# Supplementary Note: Mutational Series of a Minibinder Against an Adenylate-Forming Enzyme Family Protein

## Target and site

The target was a class I adenylate-forming enzyme family protein from Actinomycetes; the sequence used may be one domain of it. Enzymes of this class activate carboxylic acids by joining them to AMP.

Target sequence: MAVVRVYEDGRRAAPDHLAAKDGTEIGEVIVRSPKSAYGYIGRPDEEAANYRDGWLYIGDLATWDEQEYVTLVGRRDDMILSGGENVHPVQVEDVLTEHPGIADAVVVGAQDPEWGQLVTAYVIRKDAELTVADCERHCRSHPMLAAYKRPRAYRFVDSFPVTATGKKIHYLLREQAGHDLAEGLLERVR

No assay was run: the structures, and every effect on binding described here, were predicted by a model.

The site combined greasy and charged surface. Target residues Tyr69 to Val73 formed a strand that offered both backbone hydrogen bonds and side chains to pack against. Nearby lay a hydrophobic patch that included target Met1, Val31, Leu56 and Ile58. Acidic target residues, among them Asp60, Asp94 and Asp104, were spread around the site, while target Arg32 and Lys167 supplied positive charge.

The starting minibinder had 63 residues. Its first helix lay over the hydrophobic patch, its third strand paired with the target strand, and its tail was rich in arginine.

Starting binder sequence: MSELERAVREQVEKYSRFADVSPVPSGSTEDEAVLKLRPRDPSELGGPEIYLRIRNPRARRRR

Here is the predicted structure of the unmutated complex.
């Protein structure tokens, strides 16, 4: 099992293009599957797309270190391509949830026909008086969040869609974000 | 069942296809679980044992 690089344009790295074992570089998890990809995916066309040189790309994003810790950080399908840069929702969500007025946050890409993916935050408030300006200022002042990662659109919500087991359903919020952008339901920031 | 327990069960089911999976209680907290993976294919990069770290979905802070 290994963690390979995620290129800035979202292309998949070859199995020997390893992410740094520094606990901070986010890469894609690959697993050795010498028998075939069929034992994991069961769909020949998807398996061919996710199988390379005896390695299966399982769609998890992680960091890893010299002690062989692999820390899961998200799914490849949830990665946001904003202005030719990769934005990992978990990094933005972690920054947002450091704010004491935020109970929870989900960050997705809203598909915009003019600008590509717009970094969008759905926020459950702990403080009913929290504003989008408060969230924007918090992200802007945060030393670990680069400008291209900052949400450009916000919506306050009471809950997130979840599975029967309580897991957040990111793709439903991503679809909602496309709709909300088109309908002018997102509060845009500079 | 807690959100962390659900997340752990999901990852155990996924990674058991590729490795022998066992819990590491000494590496686990209420905010984070650690699983030890022993890959079935010894040709994997990174050595014979891998520690999978799973964060509580509501507590995604680093230590």
């Amino acid at each position: 099992m290994a963690v390979v690089r995620v290129y800035e344009d979202g292309r998949r790295a070859a199995p020997d293009h390893l992410a740094a074992k520094d606990g901070t570089e986010i890469g894609e998890v690959i697993v050795r599957s010498p028998k075939s990809a069929y034992g994991y995916i069961g769909r020949p066309d998807e398996e061919a797309a996710n199988y390379r040189d005896g390695w299966l790309y399982i769609g998890d994003l992680a960091t890893w270190d010299e002690q062989e810790y692999v820390t899961l950080v998200g799914r490849r399908d949830d990665m946001i391509l904003s202005g030719g840069e990769n934005v990992h929702p978990v990094q933005v969500e972690d920054v947002l949830t450091e704010h004491p007025g935020i109970a929870d946050a989900v960050v997705v890409g809203a598909q915009d026909p003019e600008w590509g993916q717009l970094v969008t935050a759905y926020v459950i408030r702990k403080d009913a008086e929290l504003t989008v300006a408060d969230c924007e200022r918090h992200c802007r002042s945060h030393p670990m969040l680069a400008a291209y990662k900052r949400p450009r659109a916000y919506r306050f919500v009471d809950s997130f869609p979840v599975t029967a087991t309580g897991k957040k359903i990111h793709y439903l919020l991503r679809e909602q974000a496309g709709h909300d952008l088109a309908e002018g339901l997102l509060e845009r920031v500079r | 069942m807690s959100e962390l327990e659900r997340a752990v069960r999901e990852q155990v089911e996924k990674y058991s296809r590729f490795a022998d999976v066992s819990p590491v209680p000494s590496g686990s907290t209420e905010d984070e679980a650690v699983l030890k993976l022993r890959p079935r294919d010894p040709s994997e990069l990174g050595g014979p044992e891998i520690y999978l770290r799973i964060r509580n979905p509501r507590a995604r802070r680093r230590r």

Each candidate below was built on the best design at that point, called the template, and was compared with it.

## Glu10Arg, Gln11His, Glu44Tyr and Leu52Tyr

If the starting binder was given Glu10Arg, Gln11His, Glu44Tyr and Leu52Tyr together, it was predicted to bind the target far worse. The template therefore stayed unchanged. In the template, binder Glu10 formed a salt bridge with target Lys167, Gln11 packed on target Leu72, Glu44 contacted target Met1 and Arg32, and Leu52 packed on target Val70 and Leu72. The model could not place the new side chains reliably, so their contacts could not be read. Glu10Arg set a positive charge near target Lys167, and this may have contributed, but the four mutations were not separated.

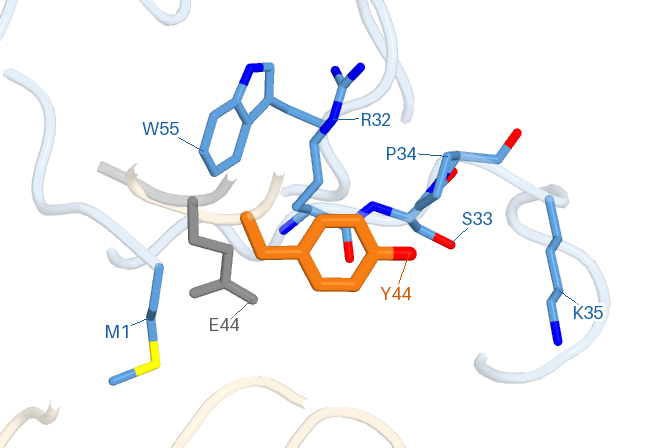
Close-up of Glu44Tyr laid onto the earlier design's pose, with the old side chain gray, the new one orange and target residues, including Met1, Arg32 and Trp55, blue. Each close-up shows one of several predicted models, with close polar atoms joined by dashes; the text counts only contacts that most of the models share.

## Gln11Glu, Phe18Met, Glu44Pro and Ile54Met

The combined Gln11Glu, Phe18Met, Glu44Pro and Ile54Met change seemed to hurt predicted binding severely, and it was not carried forward. Binder Phe18, on the first helix, had packed on target Val31, Leu56 and Ile58. Glu44 had bonded to the backbone of target Met1, whereas Ile54 had only grazed target Leu72. The mutated positions were again modelled too uncertainly to compare contacts. Methionine lacks the aromatic ring of phenylalanine, and proline lacks the charged group of glutamate; either loss could have mattered, but the candidate could not show which.

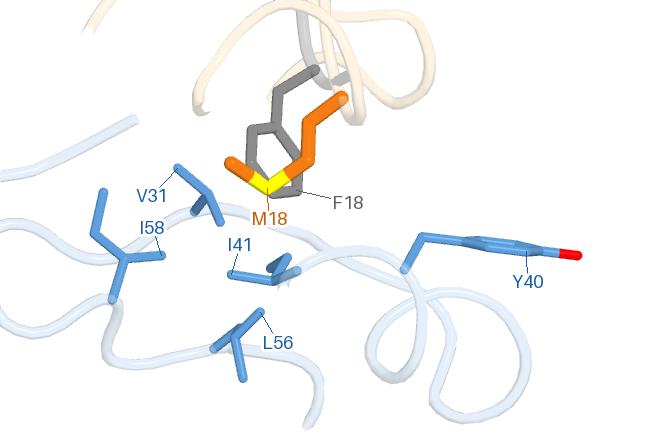
Close-up of Phe18Met with target Val31, Tyr40, Ile41, Leu56 and Ile58.

## Gly27Glu and Tyr51Arg

In terms of binding the target, Gly27Glu and Tyr51Arg together presumably made the binder superior to the template, and both were carried forward. Binder Gly27, in a loop, had no lasting target contact; Glu27 was modelled with a hydrogen bond to target Tyr69. On the third strand, Arg51 kept what Tyr51 had: backbone pairing with target Glu68 and Val70, and packing on Tyr69. Binder Val34 lost its own packing on Tyr69. The new polar contact from Glu27 may have helped, although the share owed to each mutation was unknown.

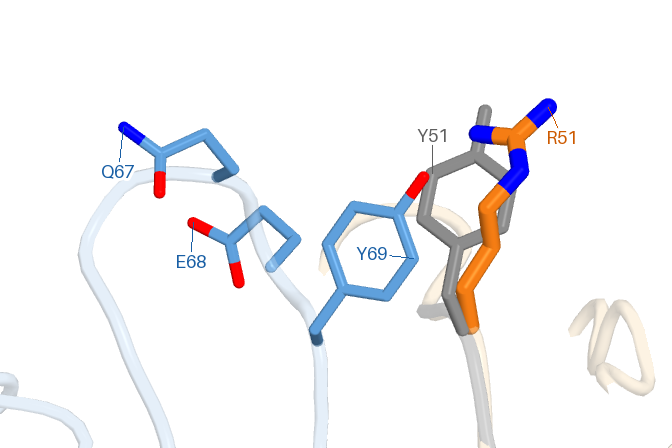
Close-up of Tyr51Arg with target Gln67, Glu68 and Tyr69.

## Arg51Val and Arg58Gln

If the template was given Arg51Val and Arg58Gln, it was predicted to bind the target far worse, so the template was retained. Val51 still packed on target Tyr69 and paired with the backbone of Val70, but the backbone bond to target Glu68 disappeared. In the tail, Arg58 had formed a salt bridge with target Asp104, and Gln58 made no steady contact. Both mutations removed a positive charge near an acidic target residue, a plausible reason for the decline, though their effects could not be divided.

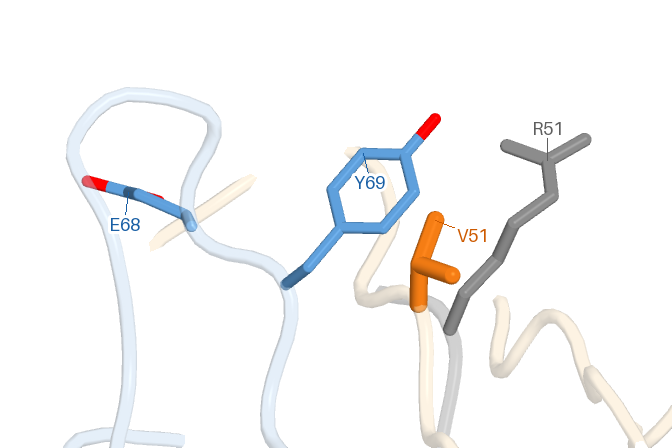
Close-up of Arg51Val with target Glu68 and Tyr69.

## Lys14Arg and Ser43Ala

The Lys14Arg and Ser43Ala change seemed to do nothing appreciable to predicted binding, and the template was kept. Helix residue Arg14 preserved the salt bridge of Lys14 with target Asp60 and added a hydrogen bond to the backbone of target Ile58. Like Lys14, it sat close to the positive charge of target Arg75. Ser43 had only brushed target Arg32, and Ala43 had no steady contact. Elsewhere, binder Glu44 gained a bond to the backbone of Arg32, and Arg61 packed on target Glu98. The retained charge at position 14 probably explained much of the similarity.

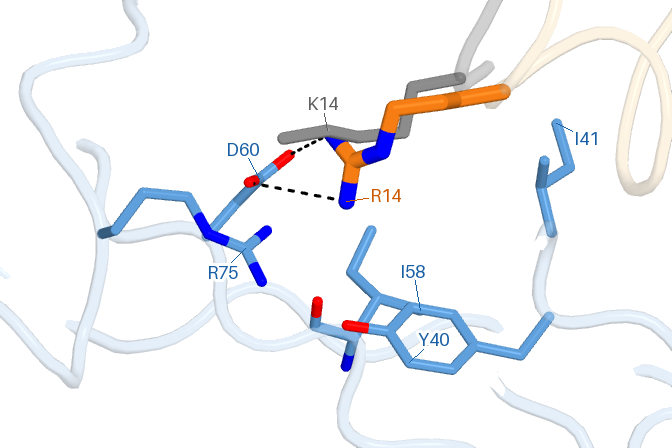
Close-up of Lys14Arg with target Tyr40, Ile41, Ile58, Asp60 and Arg75.

## Arg6Gln

In terms of binding the target, Arg6Gln presumably left the binder on par with the template, which was not replaced. Near the start of the first helix, Arg6 had packed on target Thr165 and bonded to its backbone. Gln6 kept the packing but lost the hydrogen bond. Binder Arg61 moved to pack on target Asp104, but also came near the like charge of target Lys168. The surviving packing may have been enough at this position.

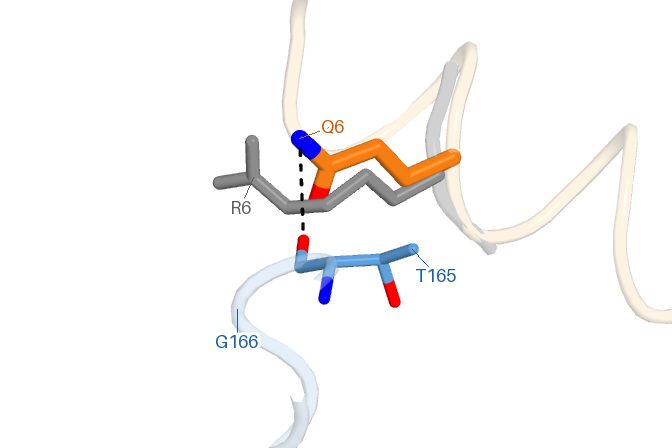
Close-up of Arg6Gln with target Thr165 and Gly166.

## Pro48Tyr and Leu52Phe

If the template was given Pro48Tyr and Leu52Phe, it was predicted to bind the target far worse, and neither mutation was kept. Pro48, in the loop before the third strand, had packed on target Glu68, while Leu52 had packed on target Val70 and Leu72. The model gave no dependable placement for either new side chain. Both replacements were bulkier, so crowding was a possible cause, but the contacts could not confirm it.

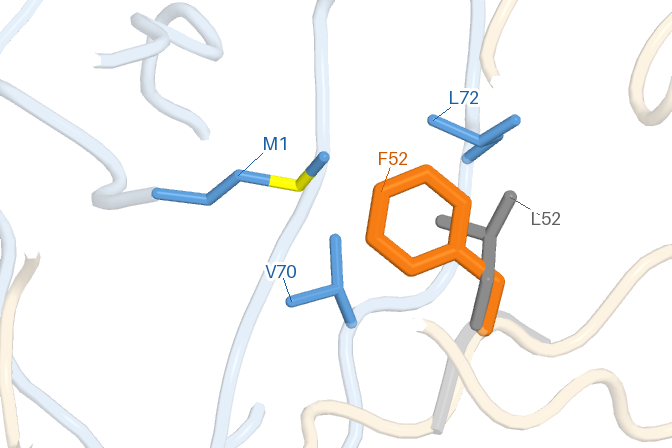
Close-up of Leu52Phe with target Met1, Val70 and Leu72.

## Lys14Arg, Lys36Glu, Arg38Leu and Pro48Phe

The Lys14Arg, Lys36Glu, Arg38Leu and Pro48Phe change seemed to hurt predicted binding severely, and the template stood. Arg14 again kept the salt bridge with target Asp60 and gained the bond to the backbone of Ile58. Binder positions 36 and 38, on the second strand, had no steady target contact before or after mutation. Phe48 lost the packing of Pro48 on target Glu68. That loss was the clearest change at the interface, yet it seemed too small to account for the whole drop.

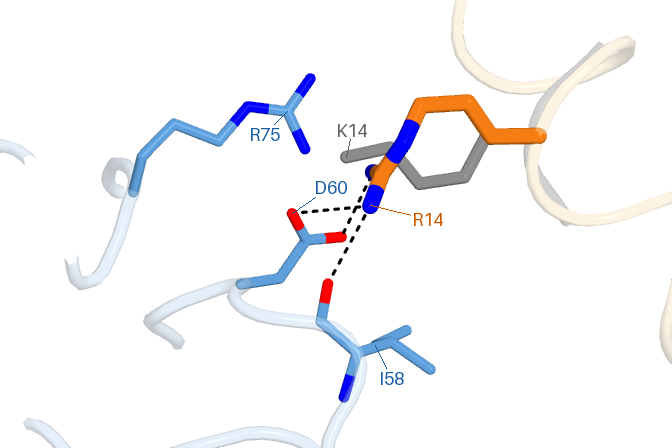
Close-up of Lys14Arg with target Ile58, Asp60 and Arg75.

## Lys14Arg and Arg53Met

In terms of binding the target, Lys14Arg and Arg53Met together presumably made the binder inferior to the template, which was retained. Arg14 behaved as before. On the third strand, Met53 kept the packing of Arg53 on target Tyr69 and Thr71 and its backbone pairing with Val70 and Leu72. The listed contacts therefore did not explain the decline. Loss of the positive charge at position 53 was one possible reason.

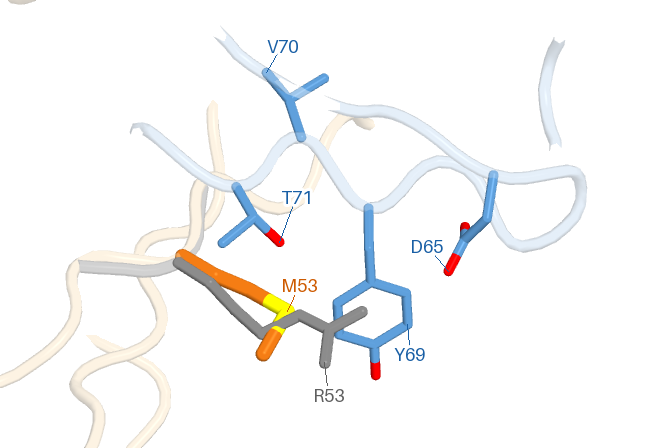
Close-up of Arg53Met with target Asp65, Tyr69, Val70 and Thr71.

## Arg51Phe

If the template was given Arg51Phe, it was predicted to bind the target far worse, and Arg51 was kept. Phe51 retained the backbone pairing with target Glu68 and Val70 and the packing on Tyr69, and binder Phe18 even gained packing on target Tyr40. The contacts alone gave no explanation. Because this mutation was tested by itself, the predicted penalty belonged to position 51; removing a positive charge beside target Glu68 may have been the cause.

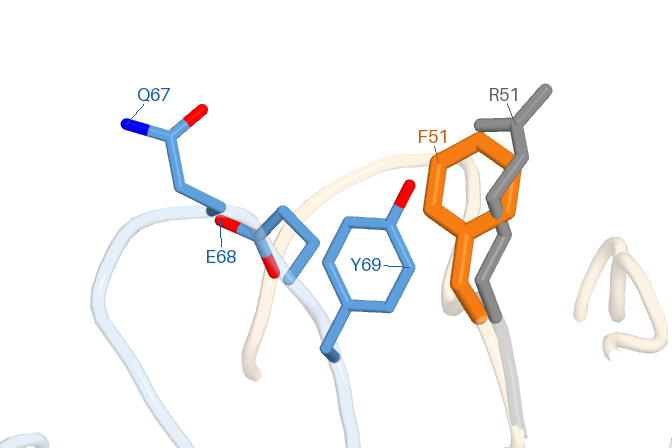
Close-up of Arg51Phe with target Gln67, Glu68 and Tyr69.

## Glu27Arg, Leu52Glu, Ile54Leu and Arg55Ile

The Glu27Arg, Leu52Glu, Ile54Leu and Arg55Ile change seemed to hurt predicted binding severely, and none of it was adopted. Glu27 had bonded to target Tyr69, and Leu52 had packed on target Val70 and Leu72. Ile54 had made only slight contact with Leu72, and Arg55 had none that lasted. The new side chains were not placed reliably. Leu52Glu put a charge where the template had greasy packing, a likely contributor, but not an isolated one.

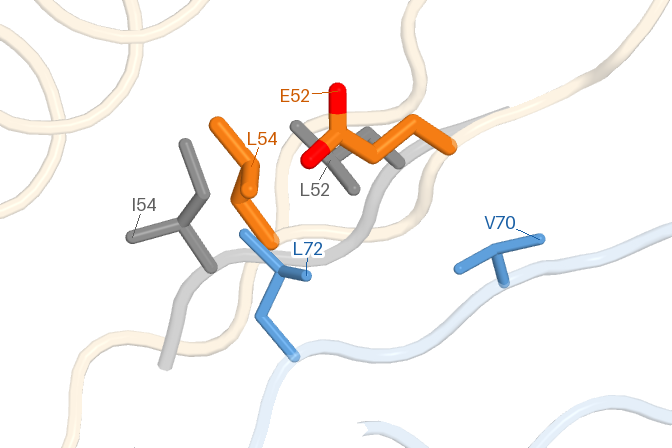
Close-up of Leu52Glu and Ile54Leu with target Val70 and Leu72.

## Gln11Glu

In terms of binding the target, Gln11Glu alone presumably made the binder on par with the template, which stayed in place. Glu11 kept the packing of Gln11 on target Leu72, although its negative charge lay close to that of target Asp60. Binder Arg60 gained packing on target Val90, while Arg6 lost its bond to the backbone of Thr165 and Arg61 came near the like charge of Lys168. The preserved packing on Leu72 may have offset the unfavorable charge.

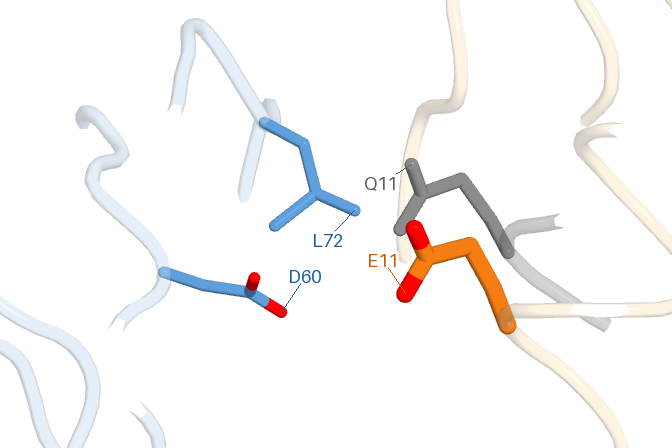
Close-up of Gln11Glu with target Asp60 and Leu72.

## Arg9Gln, Tyr15Lys, Arg53Tyr and Arg62Gln

If the template was given Arg9Gln, Tyr15Lys, Arg53Tyr and Arg62Gln, it was predicted to bind the target far worse, and the template was unchanged. Tyr15, on the first helix, had packed on target Met1 and Ile58 and bonded to Asp60. Arg53 had packed on target Tyr69 and Thr71, whereas Arg9 and Arg62 had no steady contact. The mutated positions could not be modelled with confidence. Lysine lacks the aromatic ring that Tyr15 set against the hydrophobic patch, which may have been part of the problem.

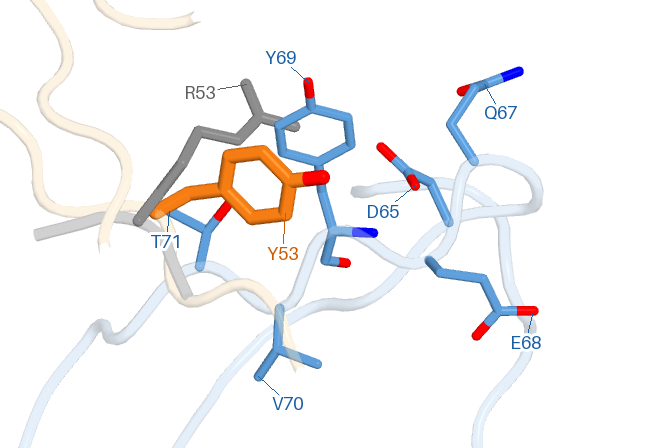
Close-up of Arg53Tyr laid onto the earlier design's pose, with target residues including Asp65, Glu68, Tyr69 and Thr71.

## Ala19Phe

The Ala19Phe change seemed to help predicted binding, and it was carried forward. Ala19, on the first strand, had no steady target contact. Phe19 packed on target Met1 and Val31, extending the greasy surface already formed by binder Phe18 and Tyr15. Arg6 lost its bond to the backbone of target Thr165. As a single mutation, Ala19Phe could be credited with the predicted gain, probably through the added hydrophobic contact.

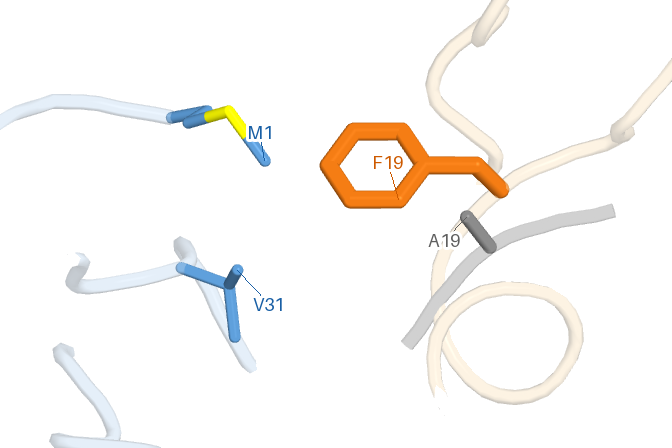
Close-up of Ala19Phe with target Met1 and Val31.

## Glu44Gln, Gly46Arg, Arg55Pro and Arg63Trp

In terms of binding the target, Glu44Gln, Gly46Arg, Arg55Pro and Arg63Trp together presumably made the binder superior to the template, and all four were carried forward. Arg63, at the end of the tail, had no steady contact; Trp63 packed on target Ile26, Val73, Val90 and Gln91 and bonded to Asp94. Pro55 packed on target Thr71 and Leu72, where Arg55 had made only slight contact. Gln44 kept the packing on Arg32 but lost the bond to the backbone of Met1, and position 46 had no steady contact either way. Binder Arg53 also gained a salt bridge with target Asp65. The broad contact from Trp63 was a likely contributor, though no mutation was tested alone.

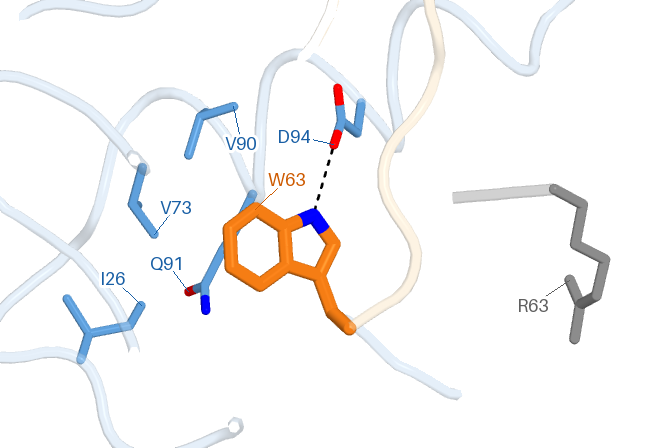
Close-up of Arg63Trp, the old binder laid onto the new pose, with target Ile26, Val73, Val90, Gln91 and Asp94.

## Final design

This last candidate was the best of the series and was predicted to bind far better than the starting binder. Its interface was modelled with confidence. It carried Ala19Phe, Gly27Glu, Glu44Gln, Gly46Arg, Tyr51Arg, Arg55Pro and Arg63Trp.

Final binder sequence: MSELERAVREQVEKYSRFFDVSPVPSESTEDEAVLKLRPRDPSQLRGPEIRLRIPNPRARRRW

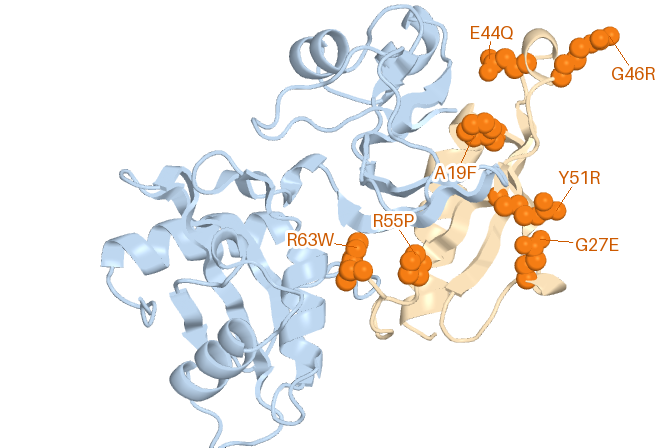
The whole final complex, with the target pale blue, the binder pale orange and the side chains that differ from the start shown as orange spheres.

## What this target wants from a binder

The predictions favored aromatic side chains over the target's hydrophobic patch. Phe19 had the clearest support, having been tested alone; Phe18 and Tyr15 made similar contacts, but their replacements were tested only in groups. Trp63 appeared to extend this packing toward target Val73 and Val90, with the same caution.

Along the target strand, the predictions favored arginine at binder position 51. Phenylalanine alone was far worse there, and valine was too, alongside another mutation. Keeping leucine at 52 looked prudent, since every group containing tyrosine, phenylalanine or glutamate there fared far worse. Arg53 and Pro48 also seemed worth keeping, although their replacements were never isolated.

Positive charge suited position 14, facing target Asp60, where lysine and arginine seemed interchangeable. Positions 6 and 11 were tolerant: Arg6Gln and Gln11Glu each changed little when tested alone. At position 27, glutamate could reach target Tyr69, but its own contribution remained unresolved.

The predictions advised against giving up positive charge at position 51 and, more tentatively, against placing charge at 52 or bulky aromatic residues at 48. Retained contacts were not sufficient evidence of a harmless mutation: Arg51Phe kept its listed contacts and was still predicted to bind far worse.